# A minibinder on the helices and strands of a Spirochaetota repressor

The binder covered a surface formed by two helices and the neighbouring strands of a transcriptional repressor from Spirochaetota. The helices offered serines, a proline, a valine and a tyrosine, while the strands added charged side chains.

Target sequence: MTKARKAVLEVLRTAERPLSASEISSLVSHCCDPVTIYRTLHYLEDKGLADSFVLHCTEHGTERYFTLLAPGEASFAHHHWFHCEHCHQFIDLGDCRIGTLVDAYQEELGIRVTGHTLYLTGVCPACSSVGGNGQEHDHRGHKSQSE

Starting binder, 94 residues: GLMDIFKKAAEKASGVDASGMSPAEIAQLLADNFEKLADDLQAELEKALKSGVDEKITIESLEVLNMHKAQGFSPEVMRDFFEMLLEDIEEAQQ

All structures and effects here came from a prediction model, and real binding may differ.

## The helical face

The first step, M67D/Q71Y in binder helix 3, ranked far lower than the start. M67 had rested against target A21, S22 and Y38, and Q71 had hydrogen-bonded to target S25. The variant had no reliable placement; burying a charge or crowding the serine could each explain that.

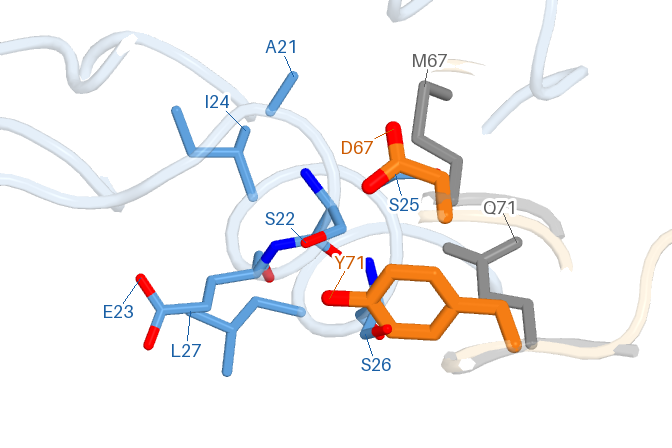
M67D/Q71Y laid onto the earlier pose near target A21, S22 and S25, with old side chains gray, new ones orange and target residues blue. These views use one predicted model apiece and draw its polar contacts as dashes; the description keeps to bonds found in a majority of the models.

E63V/M67K, in the same helix, was also much less likely to bind, by the model. Binder E63 had formed a salt bridge with target R64 and hydrogen bonds to its backbone and to Y38. Valine could supply none of these, and lysine put a charge where methionine had packed. No dependable pose emerged.

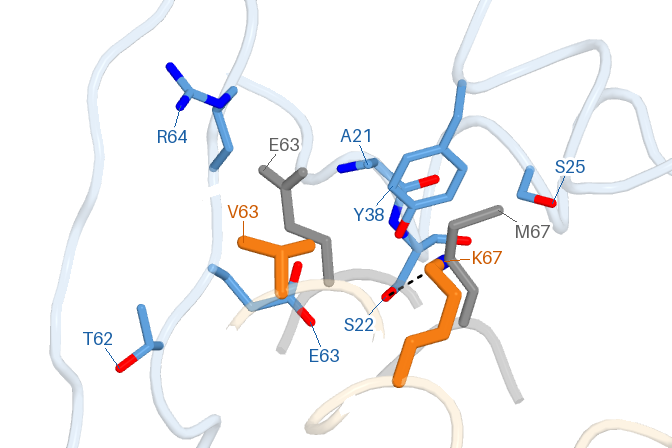
E63V/M67K beside target A21, Y38 and R64.

In helix 4, F81Y/M84F was predicted to diminish binding sharply. Binder F81 had lain against target P34, V35 and Y38, and M84 against Y38 and R39. Either the added hydroxyl or the rigid ring might have fitted poorly, but the docking was too uncertain to tell.

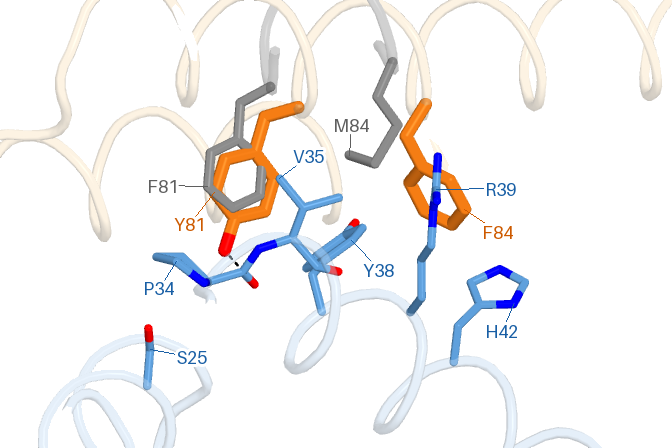
F81Y/M84F near target P34, V35, Y38 and R39.

## Helix 2 and the surroundings of target Y38

Q42R, in binder helix 2, ranked higher and became the current lead. Neither side chain touched the target consistently. Binder E60 gained a hydrogen bond to target H42, but any link to the mutation was presumably indirect.

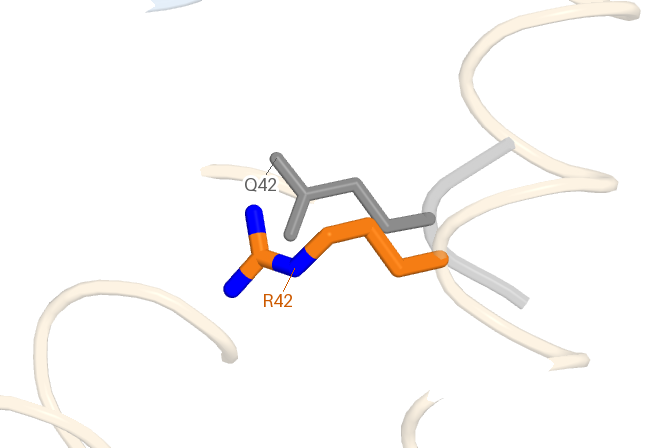
Q42R, with no target residue close enough to draw.

With E63G/F81W, the design fell far down the ranking. Glycine removed the salt bridge to target R64 and tends to loosen helices, while tryptophan enlarged the ring facing target P34, V35 and Y38. The model found no convincing arrangement, and either mutation could have been responsible.

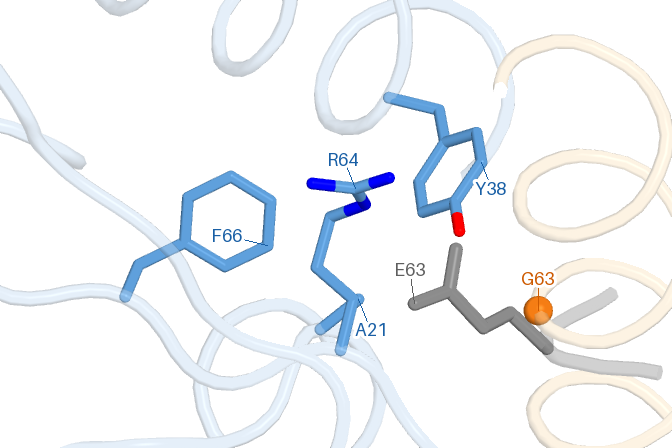
E63G near target Y38 and R64.

E60M/G72K was predicted to boost binding and was carried forward. In helix 3, M60 still packed against target Y38 and H42, without glutamate's hydrogen bond; loop position 72 made no lasting contact before or after. Binder I59 gained target R64, the two chains' E63 residues came together, and binder M67 left target A21. Shedding an acid near the tyrosine may have helped, though neither mutation was tested alone.

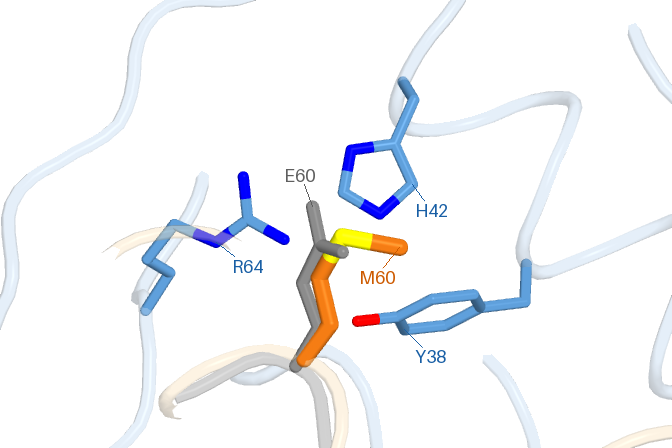
E60M beside target Y38, H42 and R64.

## The strands and the binder's loop

E63G/N66Y, both in helix 3, ranked far below the current lead and could not be placed with confidence. Besides removing the acid facing target R64, it replaced binder N66, which had hydrogen-bonded to the backbone of target H60. Losing both polar anchors was a plausible cause.

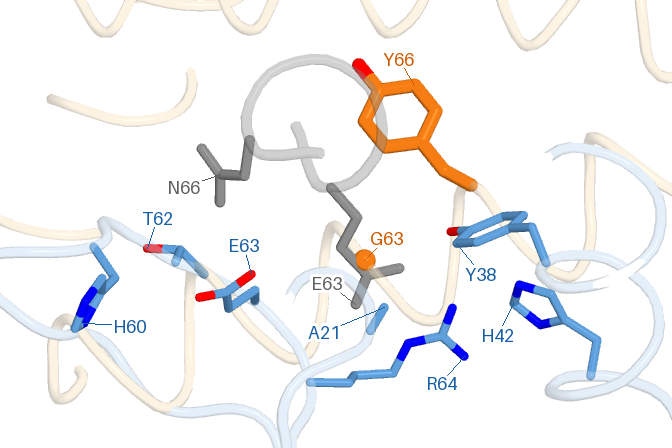
E63G/N66Y laid onto the earlier pose near target H60 and R64.

F73Y, in the loop after helix 3, left the ranking essentially unchanged and was not kept. The ring stayed on target P34, and its new hydroxyl reached S25. That hydrogen bond may merely have repaid the cost of taking both groups out of water.

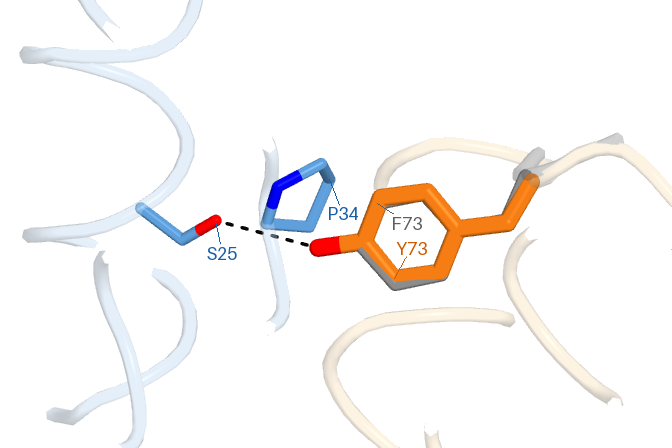
F73Y beside target S25 and P34.

Combined as E63Y/F73Y, the two tyrosines made binding far less likely, by the model, with no trustworthy pose. Since F73Y alone had been tolerated, this pointed to E63Y, which put a bulky neutral ring where an acid had paired with target R64.

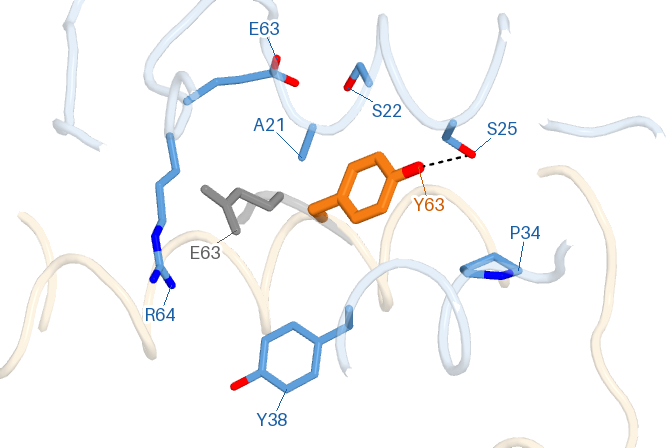
E63Y near target Y38 and R64.

E63D ranked about level with the current lead, which stayed in place. The shorter acid lost the hydrogen bond to the backbone of target R64 but kept the salt bridge and the bond to Y38, and touched A21. Binder E46 and L62 also reached target T62. Charge seemed to matter more here than length.

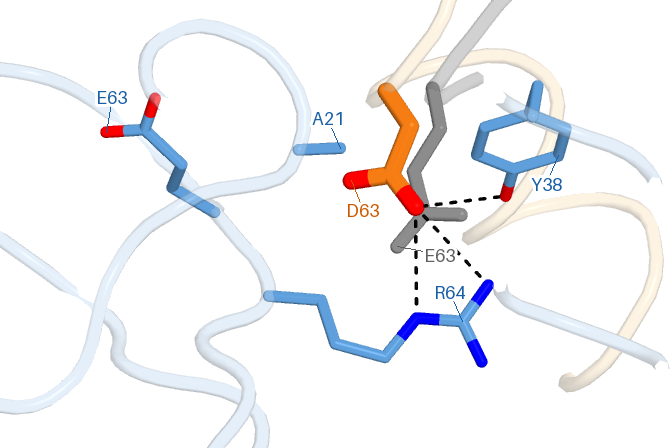
D63 from the E63D mutation, beside target A21, Y38 and R64.

The model rated L49A/N66G less likely to bind. Binder L49, in helix 2, had packed on target T62, and N66 had bonded to the backbone of target H60; neither smaller replacement held a contact. Binder I59 also lost target R64, and M60 lost target H42, suggesting that this edge had loosened.

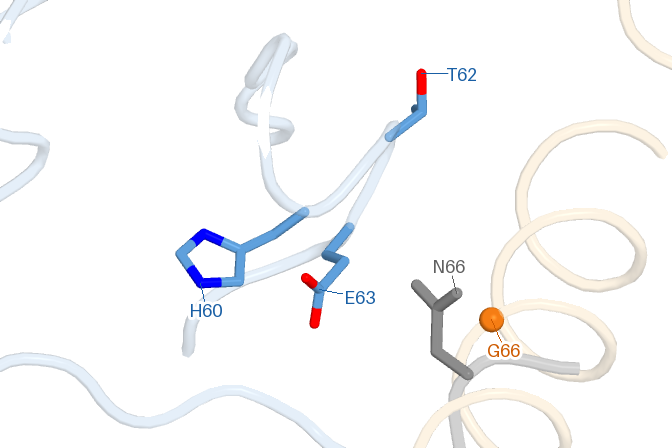
N66G near target H60, T62 and E63.

## Helix 4 and the serine edge

M84Y made no appreciable difference to predicted binding and was not retained. Tyrosine covered target Y38 and R39 as methionine had. The backbone of binder M60 gained a hydrogen bond to target Y38, while binder D88 lost its salt bridge to R39. Room for a ring here cast suspicion on F81Y in the earlier F81Y/M84F pair.

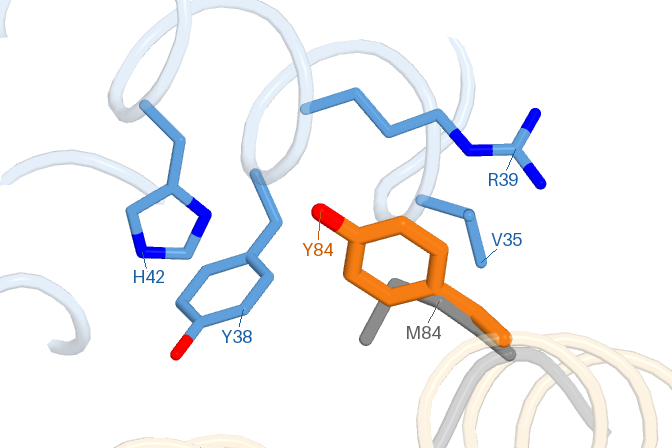
M84Y beside target Y38 and R39.

F81W on its own ranked far lower. Phenylalanine had nestled among target P34, V35 and Y38, whereas the tryptophan variant found no credible pose. The larger ring probably did not fit, which could by itself account for the E63G/F81W result.

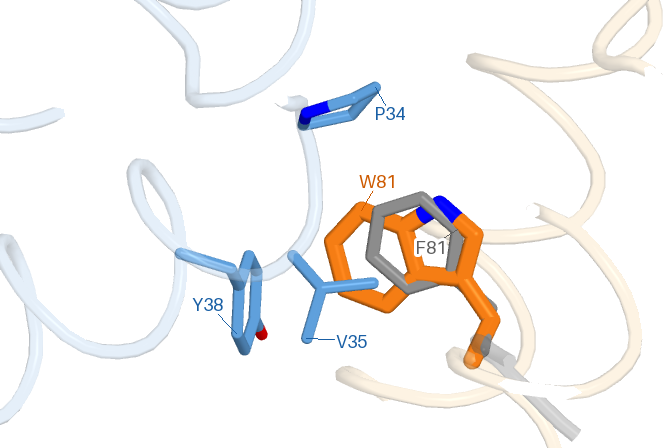
F81W against target P34, V35 and Y38.

M60N/Q71N, in helix 3, raised the predicted likelihood of binding and became the current lead. N60 exchanged packing on target Y38 and H42 for a hydrogen bond to R64. N71 gave up target S25 but bonded to S26 and the backbones of S22 and S26. Binder E46 and L62 engaged target T62, while binder I59 lost target R64 and binder E63 lost Y38. Short amides appeared to suit these polar edges, although their contributions could not be separated.

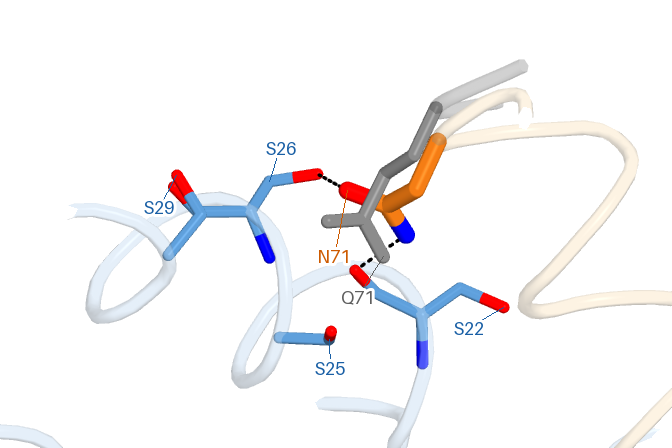
Q71N near target S22, S25 and S26.

K56E/V77W was predicted to diminish binding. In helix 3, E56 made a salt bridge to target R64 where lysine had no stable contact. In helix 4, W77 lay on target V35 and Y38, whereas valine had touched P34. Binder E63 stopped packing on target R64, and binder M67 and N71 lost hydrogen bonds to target S22 and the S26 backbone, respectively. The large ring may have displaced the binder, outweighing the new ion pair.

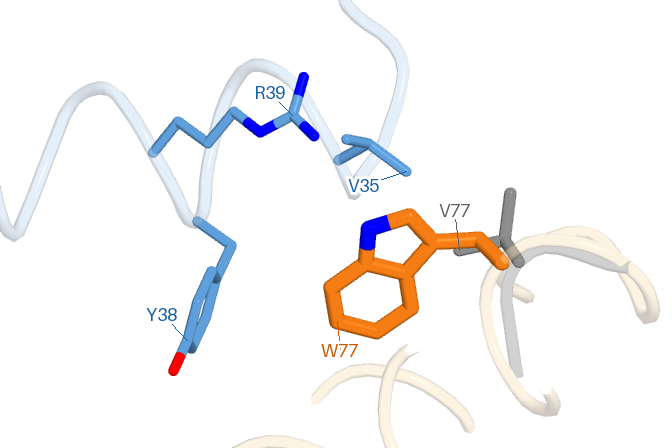
V77W near target V35, Y38 and R39, with the old binder laid onto the new pose.

## What this surface asks of a binder

The best design carried Q42R/E60N/Q71N/G72K and ranked far above the start, with a confidently predicted interface.

Final binder: GLMDIFKKAAEKASGVDASGMSPAEIAQLLADNFEKLADDLRAELEKALKSGVDEKITINSLEVLNMHKANKFSPEVMRDFFEMLLEDIEEAQQ

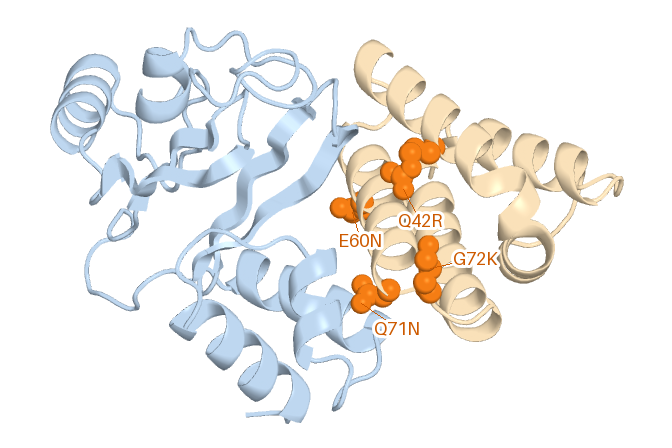
The final complex, with the target pale blue, the binder pale orange and the mutated side chains as orange spheres.

The predictions favored a snug nonpolar core over target P34, V35 and Y38, built from binder F81, M67 and V77, with phenylalanine or tyrosine at 73 and methionine or tyrosine at 84. They also favored an acid at binder 63, glutamate or aspartate, to meet target R64. At the rim, the preferred design had asparagines at 60, 66 and 71 bonding to the target's strands and serines, and L49 against target T62.

The clearest things to avoid were tryptophan at binder 81 and loss of the acid at 63. On the weaker evidence of paired mutations, the model also disfavored charge at 67, tyrosine at 81, bulk at 77 and trimming 49 and 66. An added hydrogen bond or salt bridge did not by itself ensure better predicted binding.